# Designing a minibinder for the thioesterase YigI

The target is the medium/long-chain acyl-CoA thioesterase YigI.

Target sequence: MDQKTLEHLPPIHHHLGGHNIYWNDKNTELTIHYTALESFTNPRGTVEGGMICAMLDDVMGLFAFLANDSKPATTINLTMDFLRPCAVGEVLTKCRFIKQGKTVLNLESEAWQNNKMIARSTANFLVLD

Starting binder: SERILSAKELAEMIREKLTKRAKSLLRKDPDNPEGKELLAKLNGLGEDEESNAIVVSLSQKFI

Backbone model:
Amino acid sequence: MDQKTLEHLPPIHHHLGGHNIYWNDKNTELTIHYTALESFTNPRGTVEGGMICAMLDDVMGLFAFLANDSKPATTINLTMDFLRPCAVGEVLTKCRFIKQGKTVLNLESEAWQNNKMIARSTANFLVLD
Amino acid sequence: SERILSAKELAEMIREKLTKRAKSLLRKDPDNPEGKELLAKLNGLGEDEESNAIVVSLSQKFI
């Protein structure tokens, strides 16, 4: 197990409980699993929407770096749709391009729990020199 | 279907992206200090687990 290598992913990835990274067969969709902790919850016991947003920003950031050519990219904006409450536990996220532009990357991502979509996002990333 | 991105595969992808970044910077400006430093660090690394950890660590400022 390459645990030492994975420890050097960004600290926020680990804080969010990120684990298990997958490509689909065509390398067009990245999947990351997250384990949402009780400490992420509001007083009602559901995971804060901002924590789910951070998970989706994390999967989109890694996807943009891996799937786009040699240039880094940074988030310009991100729009969230929160569709269902998120419970403590496993959250599956997926990310893909809507459009891969030279200057702007348009991404979409989804969060799933218990085989139901709990949130989705669209985002634009600025390609940096 | 999906396949697990192993730590070795992730490091290989990251190394490729960082190498392209360094070469792009040096193509624009052969004296670019970021490009010089990044390429030198990458060329000094092997493919062992310790080198792969360094590659992933170098990527943090780009993700």

All structures here, and all verdicts on whether a swap helps, harms or preserves binding, are computed rather than measured.

## Step 1. p.Asn52Tyr

With p.Asn52Tyr in the binder's third helix, predicted binding is unchanged. Both side chains only graze target Thr5, so the ring finds no new partner. Binder Glu49 loses its backbone hydrogen bond to Thr5. The starting design remains the parent.

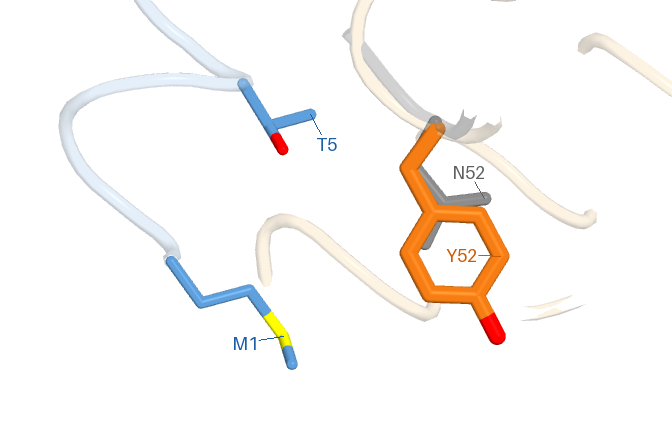
Close-up of p.Asn52Tyr with target Met1 and Thr5, showing the old side chain in gray, the new in orange and target residues in blue. Throughout, dashed lines are the polar contacts of just the one model drawn; the text goes by what most predictions agree on, which may be fewer bonds.

## Step 2. p.Ile4Glu

The swap p.Ile4Glu, in the binder's first strand, improves predicted binding. Glutamate rests against target Tyr22 as isoleucine did, and adds a hydrogen bond to target Asn20. That bond plausibly outweighs a contact lost between binder Leu18 and target Phe65. This variant becomes the parent.

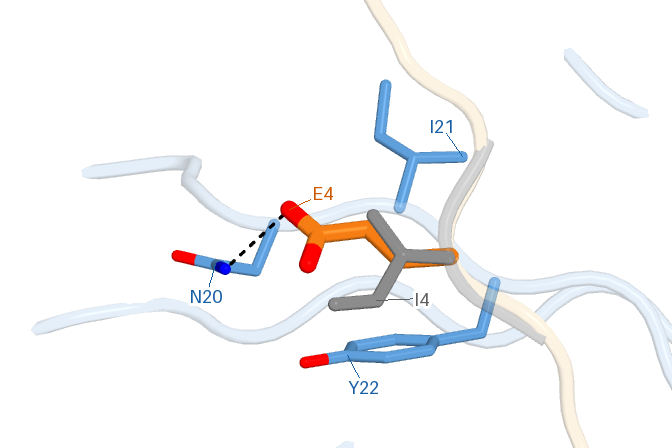
p.Ile4Glu with target Asn20, Ile21 and Tyr22.

## Step 3. p.Glu4Ser

At the same position, p.Glu4Ser is predicted to bind worse than the parent. Serine still meets target Tyr22, and binder Leu18 regains target Phe65, but the hydrogen bond to target Asn20 disappears. Polarity alone seems insufficient without the length to reach Asn20. Glu4 stays.

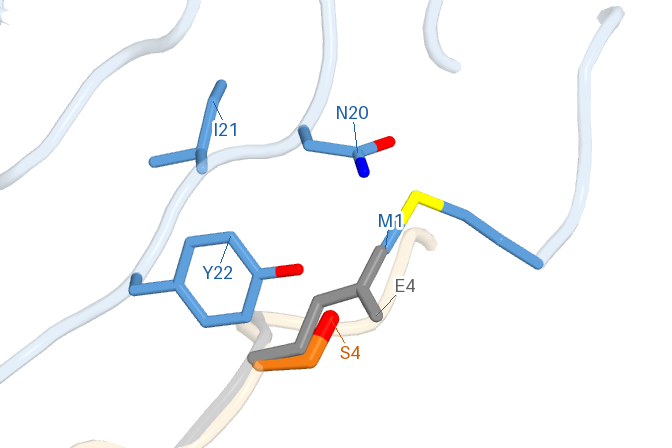
p.Glu4Ser with target Asn20, Ile21 and Tyr22.

## Step 4. p.Arg21Ala

The calculation disfavors p.Arg21Ala in the binder's first helix. Arginine lies along target Ser70 and Pro72 and hydrogen-bonds to the backbone of target Asp129, whereas alanine only brushes Ser70. Binder Lys17 also loses its bond to the target's Asn68 backbone. A methyl group is probably too small to cover this loop, and Arg21 is retained.

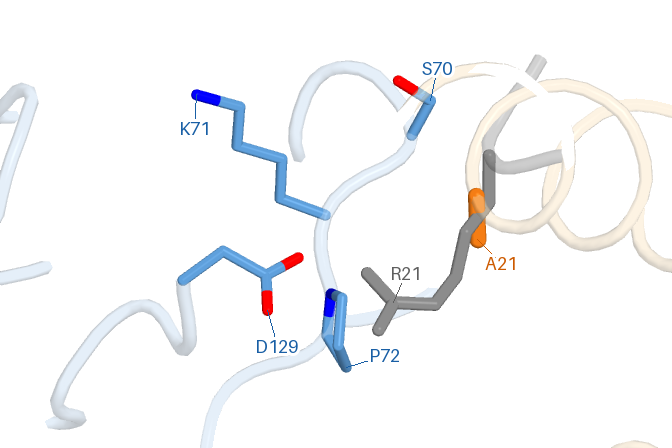
p.Arg21Ala with target Ser70, Pro72 and Asp129.

## Step 5. p.Met13Ile and p.Phe62Arg

Combining p.Met13Ile in the first helix with p.Phe62Arg in the third sharply reduces predicted binding. In the parent, binder Met13 touches target Trp23 and Leu66, while binder Phe62 covers target Phe65 and Pro72. The variant cannot be placed reliably on the target. Either a branched side chain or a charge could upset these nonpolar contacts, but their effects cannot be separated. Both swaps are dropped.

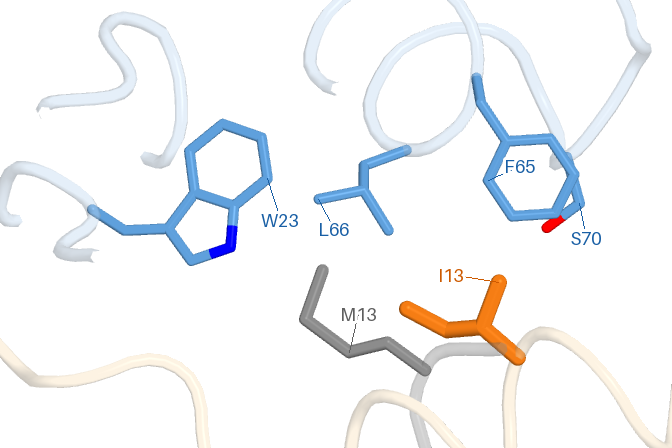
p.Met13Ile with target Trp23, Phe65 and Leu66.

## Step 6. p.Ile63Ala

At the binder's C terminus, p.Ile63Ala scores far below the parent. Isoleucine nestles among target Pro10, Leu62 and Phe65; with alanine, no dependable binding arrangement emerges. This suggests that the terminal residue is a hydrophobic anchor whose bulk matters. Ile63 stays.

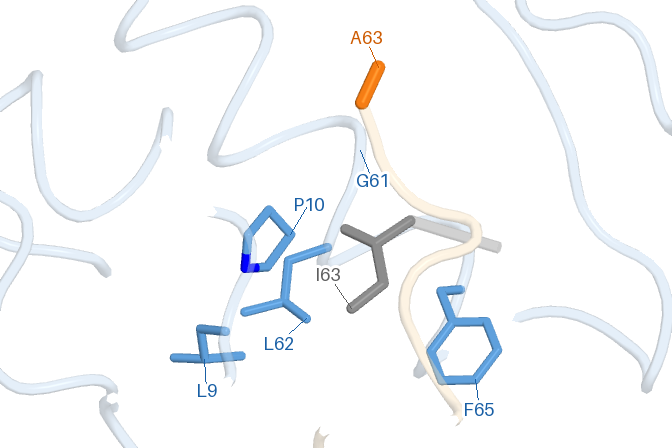
p.Ile63Ala, overlaid on the parent's pose, with target Pro10, Leu62 and Phe65.

## Step 7. p.Ile14Met

The first-helix swap p.Ile14Met is predicted to strengthen binding. Both residues contact target Phe65, and the only addition is between binder Ile63 and target Gly61. Flexible, unbranched methionine may fit the aromatic ring more comfortably, though the contacts do not establish this. Met14 joins Glu4 in the new parent.

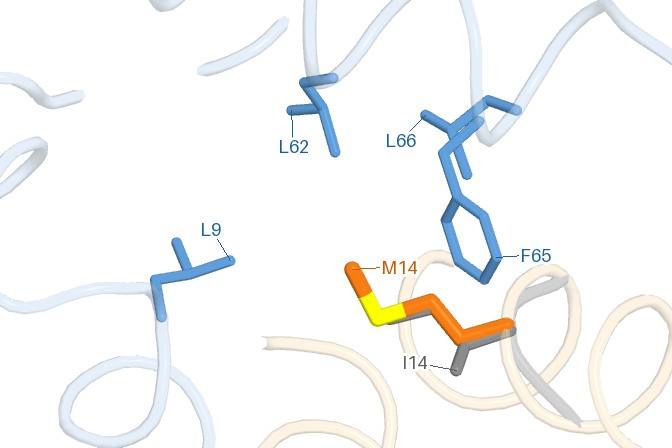
p.Ile14Met with target Leu62, Phe65 and Leu66.

## Step 8. p.Glu2Trp

Predicted binding is reduced by p.Glu2Trp in the binder's first strand. Glutamate touches target Tyr22, hydrogen-bonds to Thr31 and forms a salt bridge with Lys94, despite sitting near the target's negatively charged Glu29. Tryptophan spreads across target Tyr22, Trp23, Asn24, Glu29 and Thr31 but makes neither polar interaction. Broader coverage apparently fails to repay that loss, and Glu2 is kept.

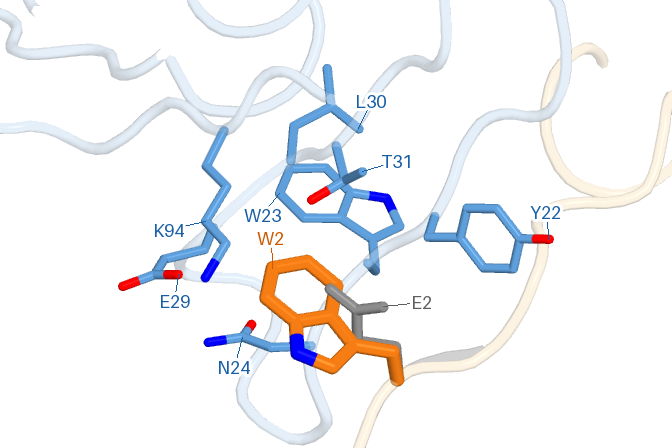
p.Glu2Trp with target Tyr22, Glu29, Thr31 and Lys94.

## Step 9. p.Arg21Tyr

The first-helix variant p.Arg21Tyr scores about level with the parent. Tyrosine preserves contact with target Ser70 and Pro72 but gives up the bond to the target's Asp129 backbone, and binder Ile63 loses target Gly61. Set beside alanine in step 4, this suggests that covering the loop matters more than the charge or hydrogen bond. The parent keeps Arg21.

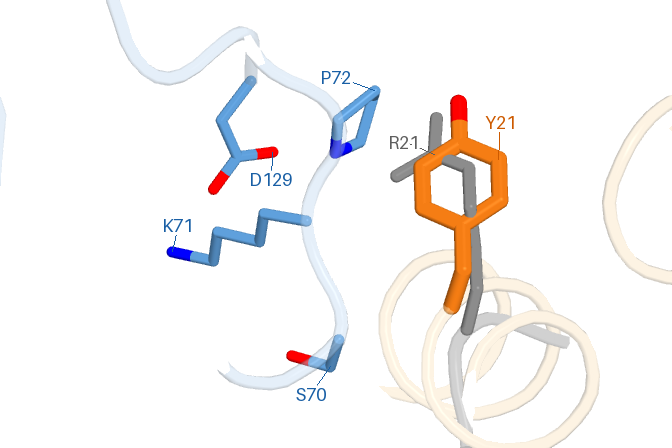
p.Arg21Tyr with target Ser70, Pro72 and Asp129.

## Step 10. p.Arg3Tyr

In the binder's first strand, p.Arg3Tyr is predicted to weaken binding greatly. The parent's Arg3 pairs backbone to backbone with target Trp23, and in the starting design it also hydrogen-bonds to target Asn27 and the Asn24 backbone. The tyrosine variant has no trustworthy modelled position. Its rigid ring might disturb the strand pairing, but the cause is uncertain. The swap is discarded.

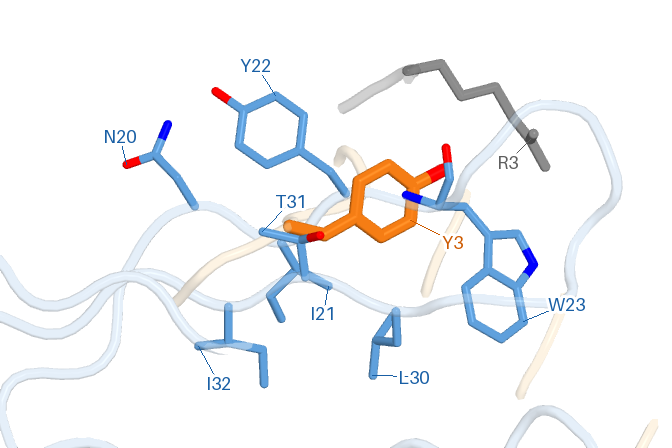
p.Arg3Tyr, overlaid on the parent's pose, with target Ile21, Tyr22 and Trp23.

## Step 11. p.Glu2Arg and p.Glu50Asp

Together, p.Glu2Arg in the first strand and p.Glu50Asp in the third helix leave predicted binding essentially unchanged. Binder Arg2 keeps target Tyr22 and hydrogen-bonds to His33, giving up the links to Thr31 and Lys94 along with the like-charge pairing with Glu29. Binder Glu50 had no steady partner, but Asp50 forms a salt bridge with target Lys4, which binder Glu49 now touches too. Gains and losses may cancel; neither swap can be judged alone, and neither is adopted.

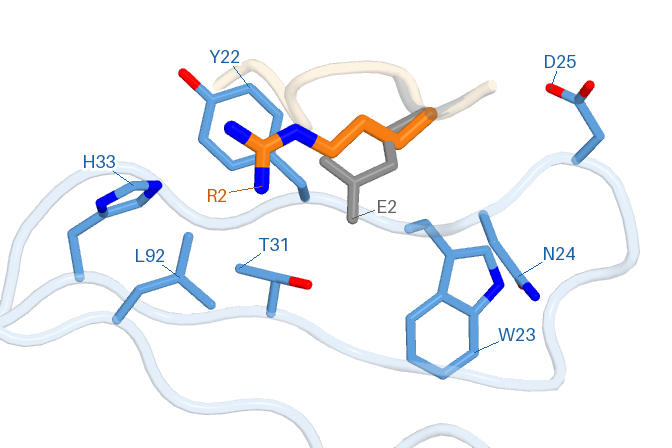
p.Glu2Arg with target Tyr22, Thr31 and His33.

## Step 12. p.Leu10Phe

The first-helix swap p.Leu10Phe is strongly disfavored by the calculation. Phenylalanine keeps leucine's contacts with target Leu9 and Leu66 and adds target Leu62. Farther along the helix, however, binder Lys17 and Arg21 lose their bonds to the target's Asn68 and Asp129 backbones, and Lys17 replaces Arg21 against target Ser70. The larger ring may wedge the helix out of position. Leu10 stays.

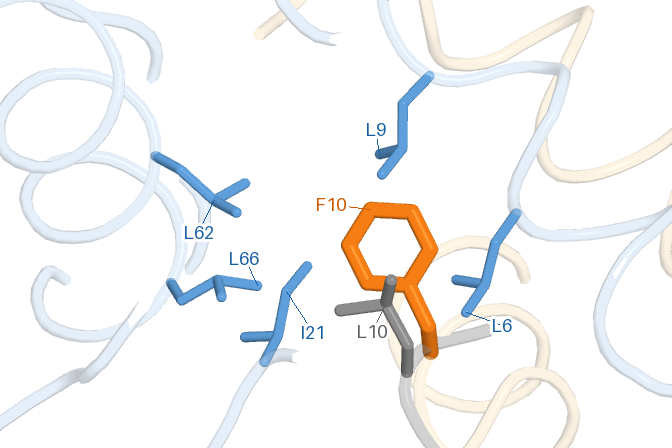
p.Leu10Phe with target Leu9, Leu62 and Leu66.

## Step 13. p.Ser59Asp

With p.Ser59Asp in the third helix, the binder is predicted to bind much worse. Serine sits against target Phe65, while the aspartate variant cannot be positioned with confidence. Pressing a carboxylate against a nonpolar ring would strip away its water without supplying a partner, a likely explanation. Ser59 is retained.

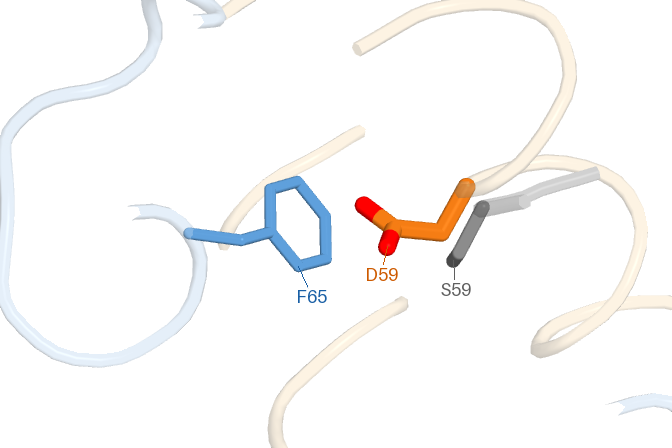
p.Ser59Asp, overlaid on the parent's pose, with target Phe65.

## Step 14. p.Ser24Tyr and p.Phe62Tyr

The pair p.Ser24Tyr, in the first helix, and p.Phe62Tyr, in the third, scores above the parent. Binder Ser24 only skims target Ser70, but Tyr24 leans against target Lys71 and hydrogen-bonds to both it and target Asp129. Binder Tyr62 preserves phenylalanine's contacts with target Phe65 and Pro72. Binder Lys28 also no longer sits close to the like-charged Lys71. The new bonds offer a plausible explanation, but neither swap is tested alone. Both enter the parent.

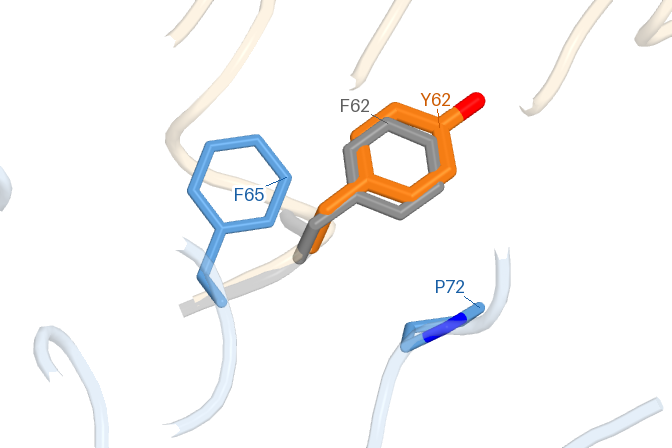
p.Phe62Tyr with target Phe65 and Pro72.

## Step 15. p.Arg21Tyr

Repeated in this parent, p.Arg21Tyr again makes no appreciable difference to predicted binding. As before, tyrosine covers target Ser70 and Pro72 without arginine's bond to the target's Asp129 backbone. The repeat supports the inference that this position mainly needs a large side chain. Arg21 remains.

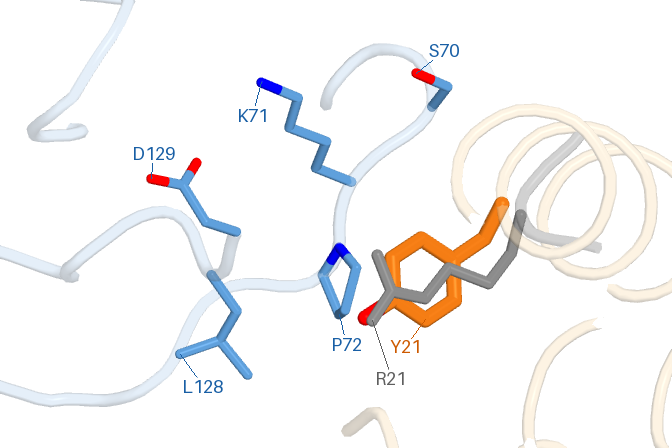
p.Arg21Tyr with target Ser70, Pro72 and Asp129.

## Step 16. p.Glu49Arg

Predicted binding is unchanged by p.Glu49Arg in the third helix. Glutamate makes only glancing contact with target Asp2 and Thr5; arginine touches target Met1 and forms a salt bridge with Asp2. The contacts do not explain the lack of benefit, although salt bridges exposed to water often contribute little. The swap is not kept.

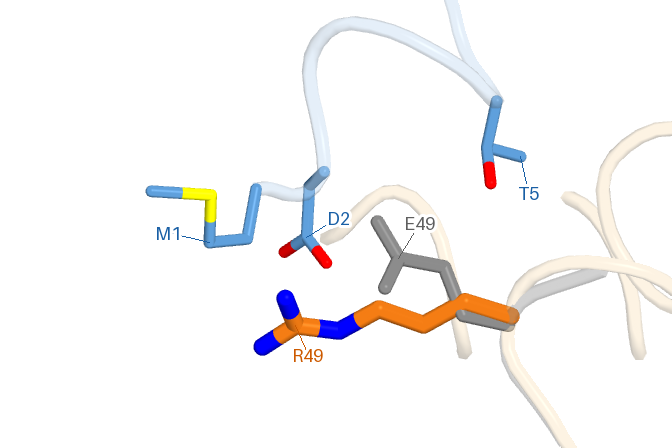
p.Glu49Arg with target Met1, Asp2 and Thr5.

## The resulting design

The best design comes from step 14 and carries p.Ile4Glu, p.Ile14Met, p.Ser24Tyr and p.Phe62Tyr. It is predicted to bind far better than the starting design, with a confidently modelled interface.

Final binder: SERELSAKELAEMMREKLTKRAKYLLRKDPDNPEGKELLAKLNGLGEDEESNAIVVSLSQKYI

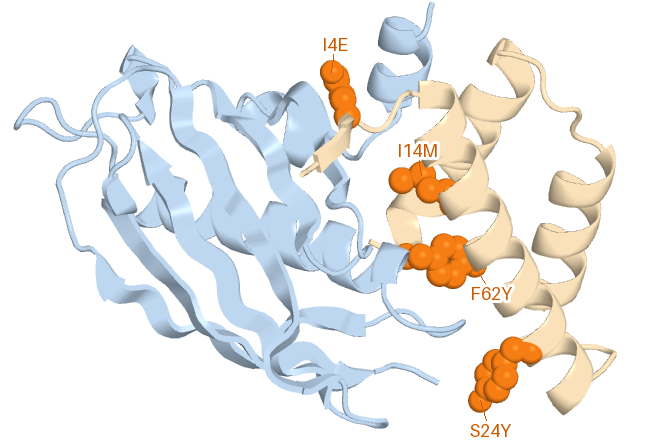
The whole final complex, with the target in pale blue, the binder in pale orange and side chains that differ from the start as orange spheres.

## What YigI wants from a binder

The predictions favor close-fitting, uncharged side chains over the target's hydrophobic patch around Leu9, Pro10, Leu62, Phe65 and Leu66. On the binder, that means leucine at 10, methionine at 13 and 14, serine at 59, an aromatic ring at 62 and a bulky aliphatic residue at 63. The evidence for 13 and 62 comes only from paired swaps.

Along the target strand containing Asn20 to Trp23, they favor backbone pairing supported by polar side chains: binder Glu2 facing target Thr31 and Lys94, Arg3 paired with Trp23, and Glu4 reaching Asn20. Near target Ser70 to Pro72 and Asp129, they favor arginine or tyrosine at binder position 21, and Tyr24 in combination with Tyr62.

The calculations argue against aromatic swaps at binder positions 2, 3 and 10, short side chains at 4, 21 and 63, and a negative charge at 59 beside target Phe65. The swaps tried at 49 and 52, near the target's N terminus, bring no predicted gain.